The starting design is a nanobody that sits against a largely helical face of its target, an anti-sigma factor antagonist from Bacteroidaceae.

Target sequence: MEIKIENTGDRIVVSLIGRLDTITVGELEQQVLPLLKAGTDMLFDCNGLEYISSSGLRLILLAHKKLSASEGRLALSNVAPSIKSIFDMTGFTSLLNFE

Starting nanobody: QVQLQESGGGLVMTGGSLRLSCAVSGRTDDTIQLAWFRQAPGKEREFVSGMIVLFGAAYSADSVKDRFTISRDKTKNTVYLQMNSLKPEDTAVYYCAAFVLGNEGSPNPAADYLYWGQGTQVTVSS

Folding the sequences together gives this model.
């Protein structure tokens, strides 16, 4: 999995490339958790995301909750149809922000 | 590994209320979400309301969020769906579901980590 983080001044863009699973989720967590400060506007760019496991979904939910509770926000963009269907099946589409 | 048993369905008049219960057993610390889904005849199963166990937050589909409330009694391992102001379009089989942390490598992680009850029928008559 490749992770690219860019701070554009207005928001932090985290590009996810490859697989977000138990093997890779720890690396993403280590890079993202320090950035979940109050007021942070974060975007997960999923253009390169090919797979997400239950551990990956759990991390997304944790980041969403932490930012929402601290006047920030998490959004997801460029989610492929196969990945979007996973959010639909779990009902997380009704919780998460998609751009 | 997780067993779910719904109860409380039945026939109710438009404008009425009903509370569904879901007894949860075999559940572990790996449970991410407890939720209610529903399926009307000839339609796809759709999300109704969920509770993220990780932080106790409840959320609902826009179509029901002002009328339906999910809650949980940890001491009884029971999840409830309070349904108020019921409409004929709420007629469906209601399913309790648990989404759990699972093993990696599943080609369809939601399908492999989402456990279902048997369902309880709710019928809303005019």
């Amino acid at each position: 999995m490749e992770i690219k983080i860019e701070n554009t001044g207005d928001r932090i863009v985290v590009s996810l490339i490859g697989r977000l699973d138990t093997i890779t989720v720890g690396e993403l967590e280590q890079q993202v958790l320090p950035l979940l400060k109050a007021g942070t506007d974060m975007l997960f760019d999923c253009n390169g995301l090919e797979y997400i496991s239950s551990s990956g979904l759990r991390l997304i939910l944790l980041a969403h909750k932490k930012l929402s509770a601290s006047e920030g926000r998490l959004a997801l963009s460029n989610v492929a149809p196969s990945i979007k269907s996973i959010f639909d099946m779990t009902g997380f589409t009704s919780l998460l922000n998609f751009e | 590994q997780v067993q779910l048993q719904e109860s409380g369905g039945g026939l109710v008049m438009t404008g009425g209320s009903l509370r569904l219960s879901c007894a949860v057993s075999g559940r572990t610390d790996d449970t991410i979400q407890l939720a209610w889904f529903r399926q009307a005849p000839g339609k796809e199963r759709e999300f109704v309301s969920g509770m993220i166990v990780l932080f106790g937050a409840a959320y609902s589909a826009d179509s029901v969020k002002d009328r339906f409330t999910i809650s949980r009694d940890k001491t009884k391992n029971t999840v409830y769906l309070q349904m108020n102001s019921l409409k004929p379009e709420d007629t469906a089989v209601y399913y309790c579901a648990a989404f759990v942390l699972g093993n990696e490598g599943s080609p369809n992680p939601a399908a492999d980590y989402l456990y279902w009850g048997q369902g309880t029928q709710v019928t809303v008559s005019s």

Numbering runs sequentially along each chain, without an antibody scheme. The binder's CDR2 residues I52, F55 and Y59 cover a patch around target L61 and L95, while framework F37 and F47 rest on the target stretch from M89 to S94. In CDR1, Q33 hydrogen-bonds to the backbone of target T90. CDR3 lays F99 against target F92 and makes hydrogen bonds around target T22 and S54.

All structures and binding changes here are computed, and none is measured in the lab. Substitutions are always in the binder, and each candidate is built on, and compared with, the best design so far.

## Candidate 1

Would the Q33F, L54W, P109W variant bind better or worse than the starting design?

Prediction: Much worse.

In CDR1, F33 still touches target T90 and F92, but its ring cannot make glutamine's hydrogen bond to the T90 backbone. CDR2's W54 reaches target R58, and CDR3's W109 adds hydrogen bonds to target Y51 and I52. The lost bond or the added bulk may outweigh these gains.

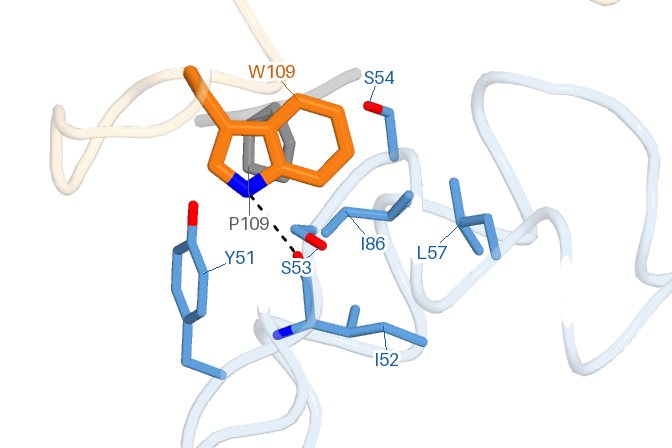
P109W beside target Y51, I52, S53 and I86, with the old side chain gray, the new one orange and target residues blue. Dashes in these pictures mark polar contacts in a single prediction; the text goes by what most predictions agree on, which may be fewer bonds.

## Candidate 2

If I52R and F55Y were made in CDR2, would binding suffer?

Prediction: Yes, severely.

The variant has no reliable placement on the target. Originally, I52 lies against target L61 and L95, and F55 against target L61, L62 and K65. A charge and a hydroxyl plausibly suit this greasy patch poorly.

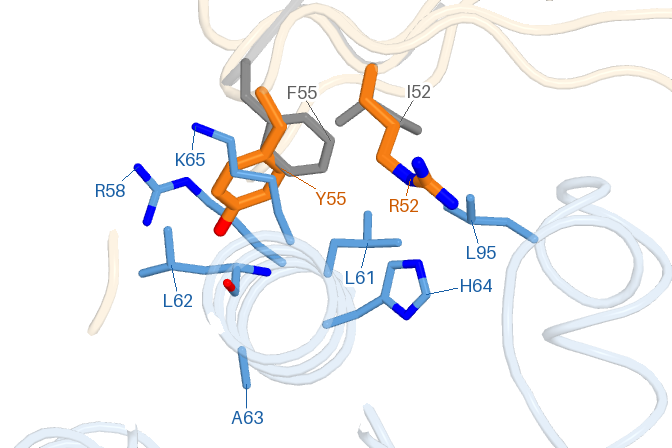
I52R and F55Y near target L61, L62, K65 and L95, with the variant laid onto the earlier design's pose.

## Candidate 3

If we make I32S, P109M and A110M, do we lose affinity?

Prediction: Yes, affinity falls sharply.

Again the binding position is uncertain. CDR1's I32 starts out touching target S54 and R58, while CDR3's P109 and A110 share target I86. Serine offers less packing surface, and two long, flexible methionines may unsettle a compact stretch of loop.

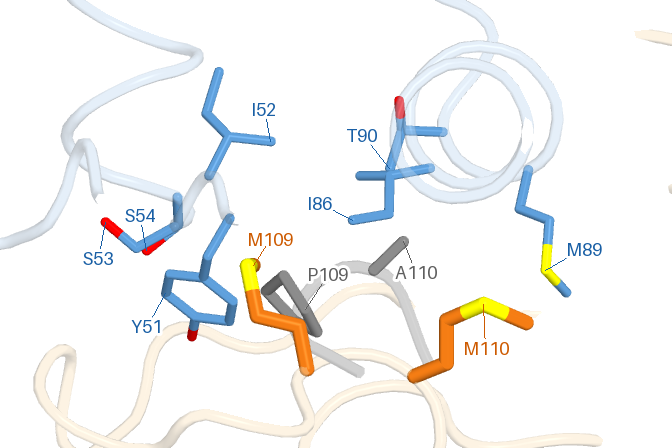
P109M and A110M with target Y51, S53, I86 and M89.

## Candidate 4

Would the L54V, Y59W, G102D variant bind the target more strongly or more weakly?

Prediction: Far more weakly.

V54 gives up leucine's faint contact with target R58. W59 stays on target S94 and L95, reaches F92 and hydrogen-bonds to the G91 backbone. In CDR3, D102 keeps glycine's backbone bond to target S54 and adds another, though binder S106 loses its bond to target Y51. These mixed changes do not explain so large a drop.

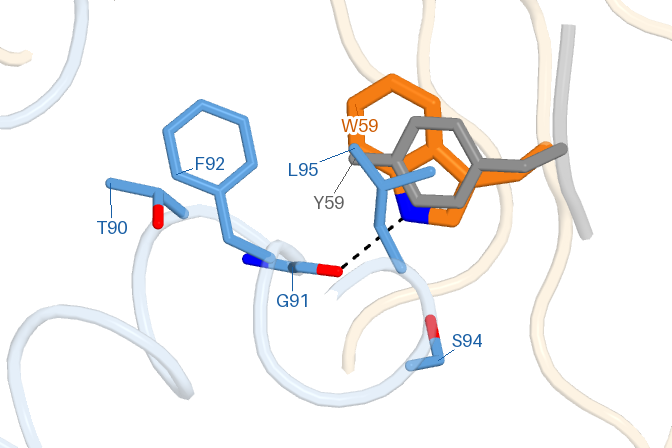
Y59W beside target G91, F92, S94 and L95.

## Candidate 5

With I52V, F55L and E104P, would binding suffer?

Prediction: Yes, it would.

The shorter V52 only grazes target L61 and L95, and L55 holds target L61 and K65 but not L62. CDR3's E104 lies near the like charge of target D21, yet hydrogen-bonds to target T22, S53 and S55. Proline removes the repulsion and those bonds together, which may be a poor trade.

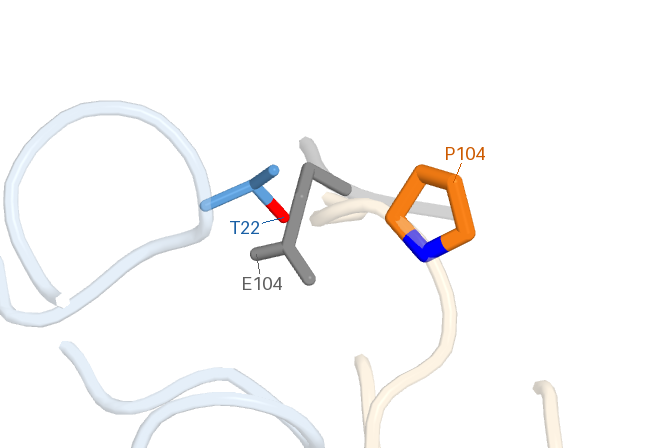
E104P near target T22, with the old binder laid onto the new pose.

## Candidate 6

Do A57L and L101E cost us affinity?

Prediction: No, we gain it.

In CDR2, A57 has no lasting contact, whereas leucine reaches target L95 and extends the hydrophobic cover. In CDR3, L101 lies against polar target S54 and S55, whereas glutamate forms a salt bridge with target R58. Both seem better matched to their surroundings, and both carry forward.

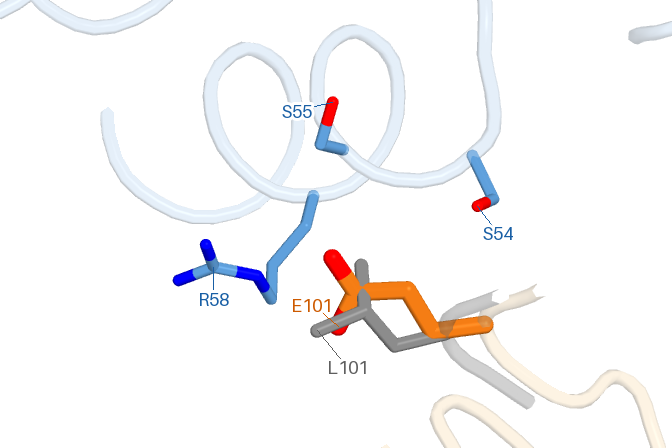
L101E with target S54, S55 and R58.

## Candidate 7

Would the F55V, Y59I variant bind better or worse than the best design so far?

Prediction: Substantially worse.

V55 keeps target L61 and K65, adding a backbone bond to the latter, but loses L62. I59 retains only target L95, where tyrosine also covers G91 and S94. Binder F47 and I52 lose contacts too, suggesting that the smaller side chains leave this patch underfilled.

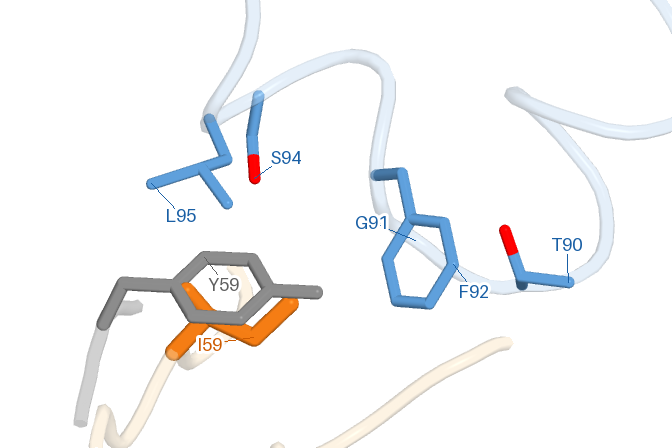
Y59I beside target G91, S94 and L95.

## Candidate 8

If I32L, G102D, P107E and A110V were made, would binding suffer?

Prediction: No, it would actually improve.

L32 settles against target R58 and L61, where isoleucine now makes only glancing contacts. In CDR3, V110 fits more closely against target I86 than alanine does, and E107 forms a salt bridge with target R19 where proline makes no stable contact. D102 keeps the backbone bond to target S54. Elsewhere, binder Y59 gains a bond to the target G91 backbone, while binder E104 loses some contact with target T22.

Closer packing and charge pairing probably help. All four substitutions carry forward, including G102D, which also appears in the weaker-predicted candidate 4.

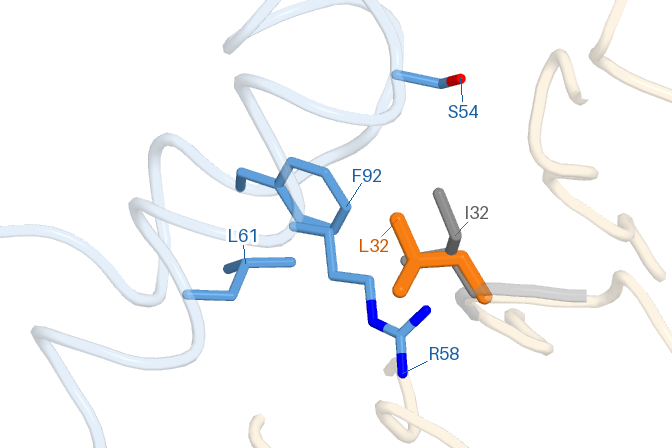
I32L among target S54, R58, L61 and F92.

## Candidate 9

If we make E107Y and L114P in CDR3, do we lose affinity?

Prediction: Yes, a great deal.

No dependable binding arrangement emerges. Tyrosine lacks the charge that pairs E107 with target R19. L114 rests on target M89, and a proline there may both reduce packing and distort the loop's base.

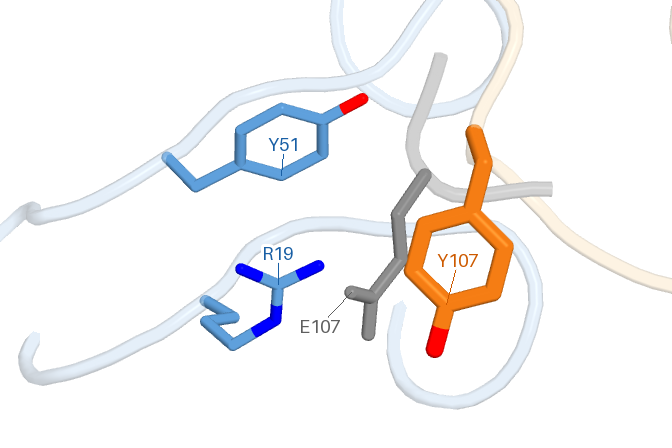
E107Y near target R19 and Y51.

## Candidate 10

Would the variant with L32V, L54Y, Y59W and V110I bind the target better or worse?

Prediction: Worse, by a wide margin.

V32 loses leucine's hold on target R58 and L61. The others gain contacts: Y54 with target R58, I110 with target M89, and W59 with target F92, plus a hydrogen bond to target S94. The shortened residue 32 is one suspect. Another is W59, now in two candidates with large predicted losses.

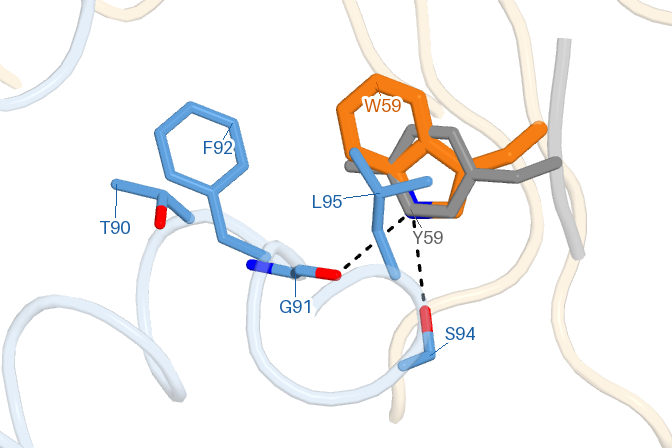
Y59W with target G91, F92, S94 and L95.

## Candidate 11

If CDR3 took D102F, G105I, E107Y and N108Q, would binding suffer?

Prediction: Yes, heavily.

The nanobody shifts on the target. The backbone bond from position 102 moves from target S54 to Y51, and Y107 loses the salt bridge to target R19. I105 and Q108 give up light contacts with target T22 and Y51. Larger, uncharged side chains may fit this polar edge poorly.

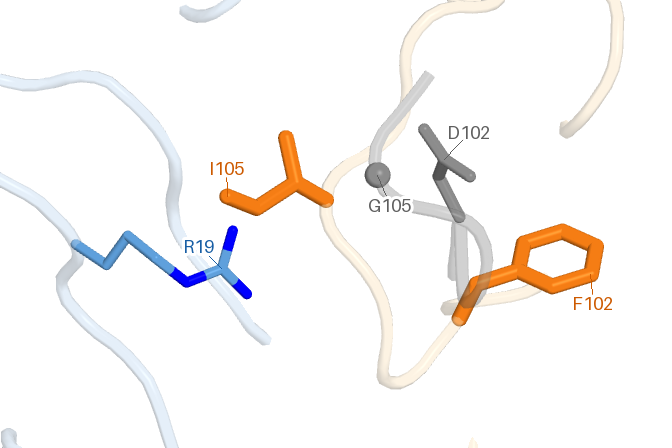
D102F and G105I with target R19, the old binder laid onto the new pose.

## Candidate 12

Do we lose affinity with L32W, V100T and N108I?

Prediction: Yes, it drops steeply.

W32 keeps target R58 and L61 and also reaches S54, L57 and F92. In CDR3, T100 brushes target S54 as valine does, and I108 gains a backbone bond to target Y51. However, binder Y59 loses its bond to target G91. Tryptophan may be too bulky here, although the contacts alone do not account for the result.

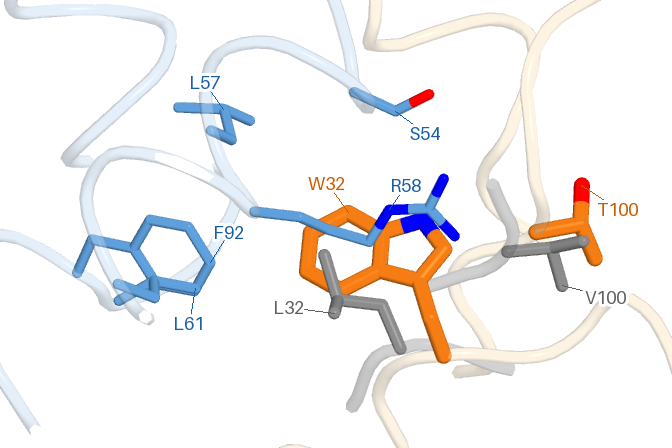
L32W and V100T near target S54, L57, R58, L61 and F92.

## Candidate 13

Would the L54F, F55L, F99L variant bind better or worse than the best design so far?

Prediction: Better.

F54 lies against target R58 and L62, where leucine merely skims R58. L55 preserves the contacts with target L61, L62 and K65. L99 keeps target T90 and F92 but releases S54 and L57, and binder V110 now reaches target S53 and L57.

Redistributing bulk may give a snugger fit. F55L also occurs in the weaker-predicted candidate 5, so its companions seem to matter. All three substitutions carry forward.

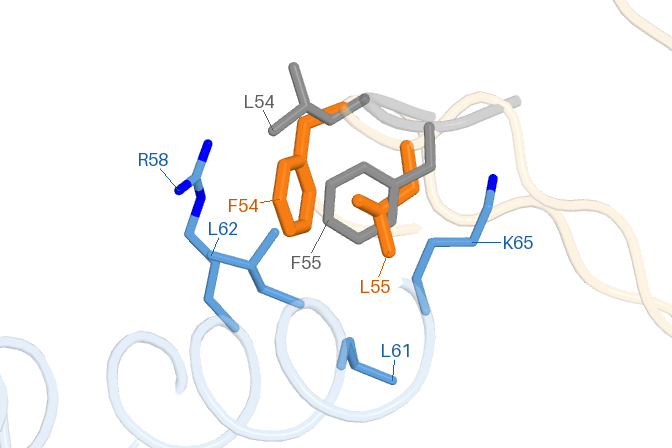
L54F and F55L against target R58, L61, L62 and K65.

## Candidate 14

If G105D and S106N were made in CDR3, would binding suffer?

Prediction: No, it would hold about steady.

D105 loses glycine's slight contact with target T22. N106 hydrogen-bonds to target R19, T22 and Y51, where serine only brushes Y51. Such bonds may do little more than replace bonds to water. Neither substitution is kept.

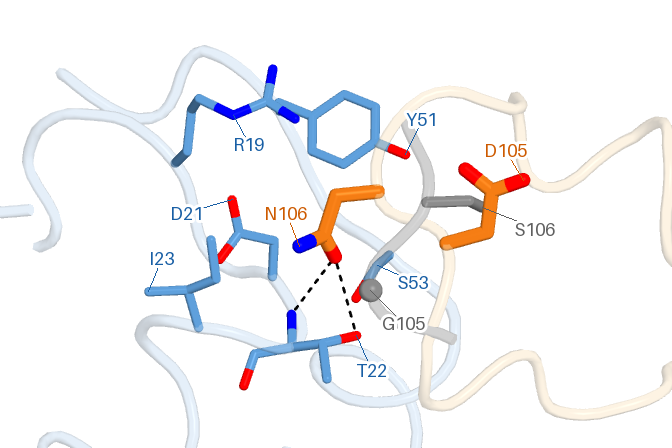
G105D and S106N near target R19, D21, T22 and Y51.

## Candidate 15

If we make L55W, S106H and L114Y, do we lose affinity?

Prediction: Yes, affinity falls.

W55 leaves target L61 and L62 for H64, keeping K65, and H106 makes no consistent contact. Y114 touches target T90 in place of M89, while framework F37 loses both. The larger rings appear to disturb two hydrophobic patches.

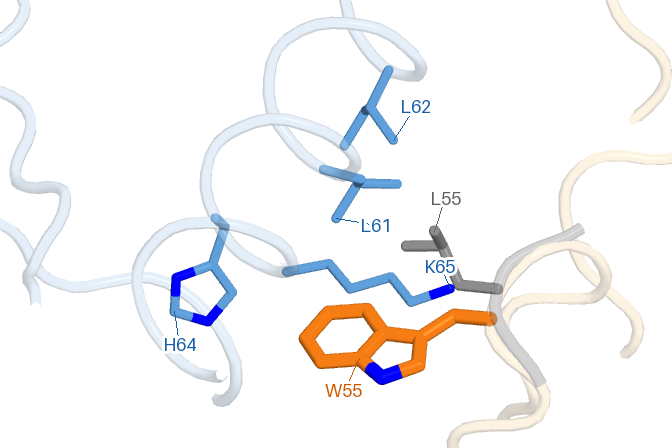
L55W near target L61, L62, H64 and K65.

## Candidate 16

Would the T28I, D30S, L114I variant bind the target better or worse than the best design so far?

Prediction: Neither; about the same.

CDR1 positions 28 and 30 have no persistent target contact before or after. I114 rests on target M89 as leucine does, suggesting that either aliphatic shape serves. The best design so far is unchanged.

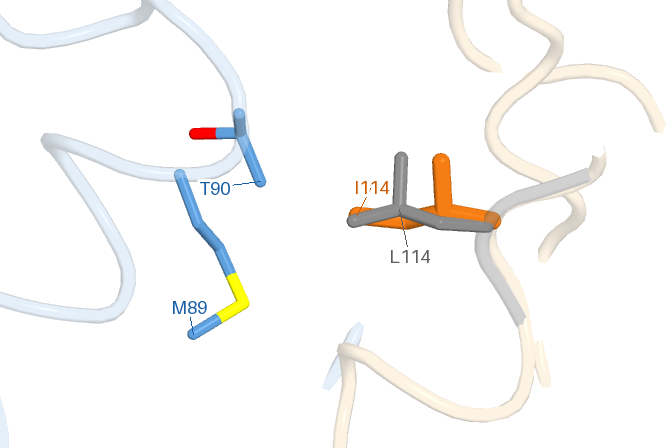
L114I beside target M89 and T90.

## Candidate 17

If Q33D, L57R, E101L and D102G were made, would binding suffer?

Prediction: Yes, greatly.

The binder changes position. The shorter D33 loses the bond to the target T90 backbone. R57 gives up leucine's packing on target K65 and L95, perhaps repelled by the lysine. L101 touches target S54 but cannot pair with R58, and G102 keeps a backbone bond to target S54 while losing one to T22. These losses probably compound, and none of the substitutions is kept.

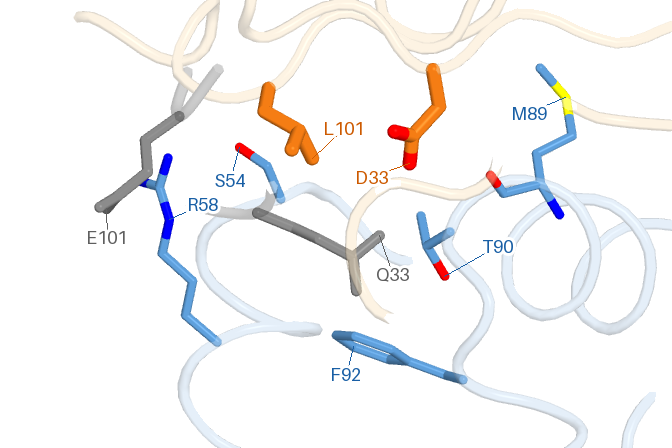
E101L and Q33D with target S54, R58, T90 and F92.

## The resulting design

Candidate 13 is the best overall, carrying I32L, L54F, F55L, A57L, F99L, L101E, G102D, P107E and A110V. Its interface is modelled with confidence, and it is predicted to bind far better than the starting design.

Final sequence: QVQLQESGGGLVMTGGSLRLSCAVSGRTDDTLQLAWFRQAPGKEREFVSGMIVFLGLAYSADSVKDRFTISRDKTKNTVYLQMNSLKPEDTAVYYCAALVEDNEGSENPVADYLYWGQGTQVTVSS

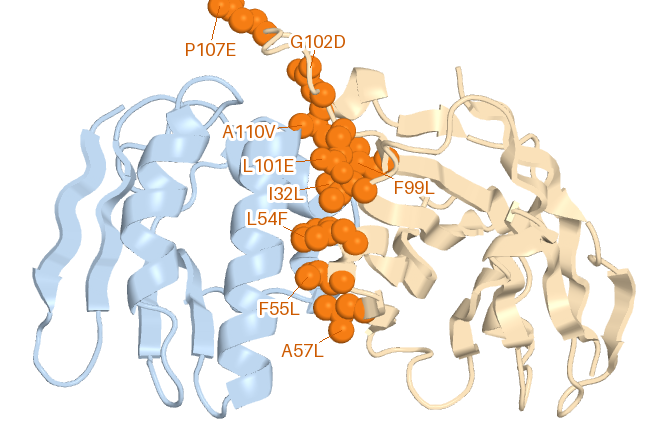
The whole final complex, with the target pale blue, the binder pale orange and side chains that differ from the start as orange spheres.

## What this target wants

The predictions favor well-fitted hydrophobic cover on the target's helices. Binder L32, I52, F54, L55 and L57 cover the patch from target R58 to K65 and across to L95. Binder L99, V110 and leucine or isoleucine at 114 meet target F92, I86 and M89 respectively, supported by framework F37 and F47.

They also favor a few polar anchors: binder Q33 and Y59 on the target backbone at T90 and G91, glutamate at 101 opposite target R58, and CDR3 backbone bonds to target T22, Y51 and S54. Glutamate at 107 may help, though its salt bridge to target R19 is not a steady feature of the final model.

The predictions disfavor candidates with arginine at binder 52 or 57, tryptophan at 32, 55 or 59, a shortened side chain at 32, or proline at 104 or 114. Because substitutions come in groups, these preferences are inferences, and extra contacts alone are a poor guide to predicted affinity.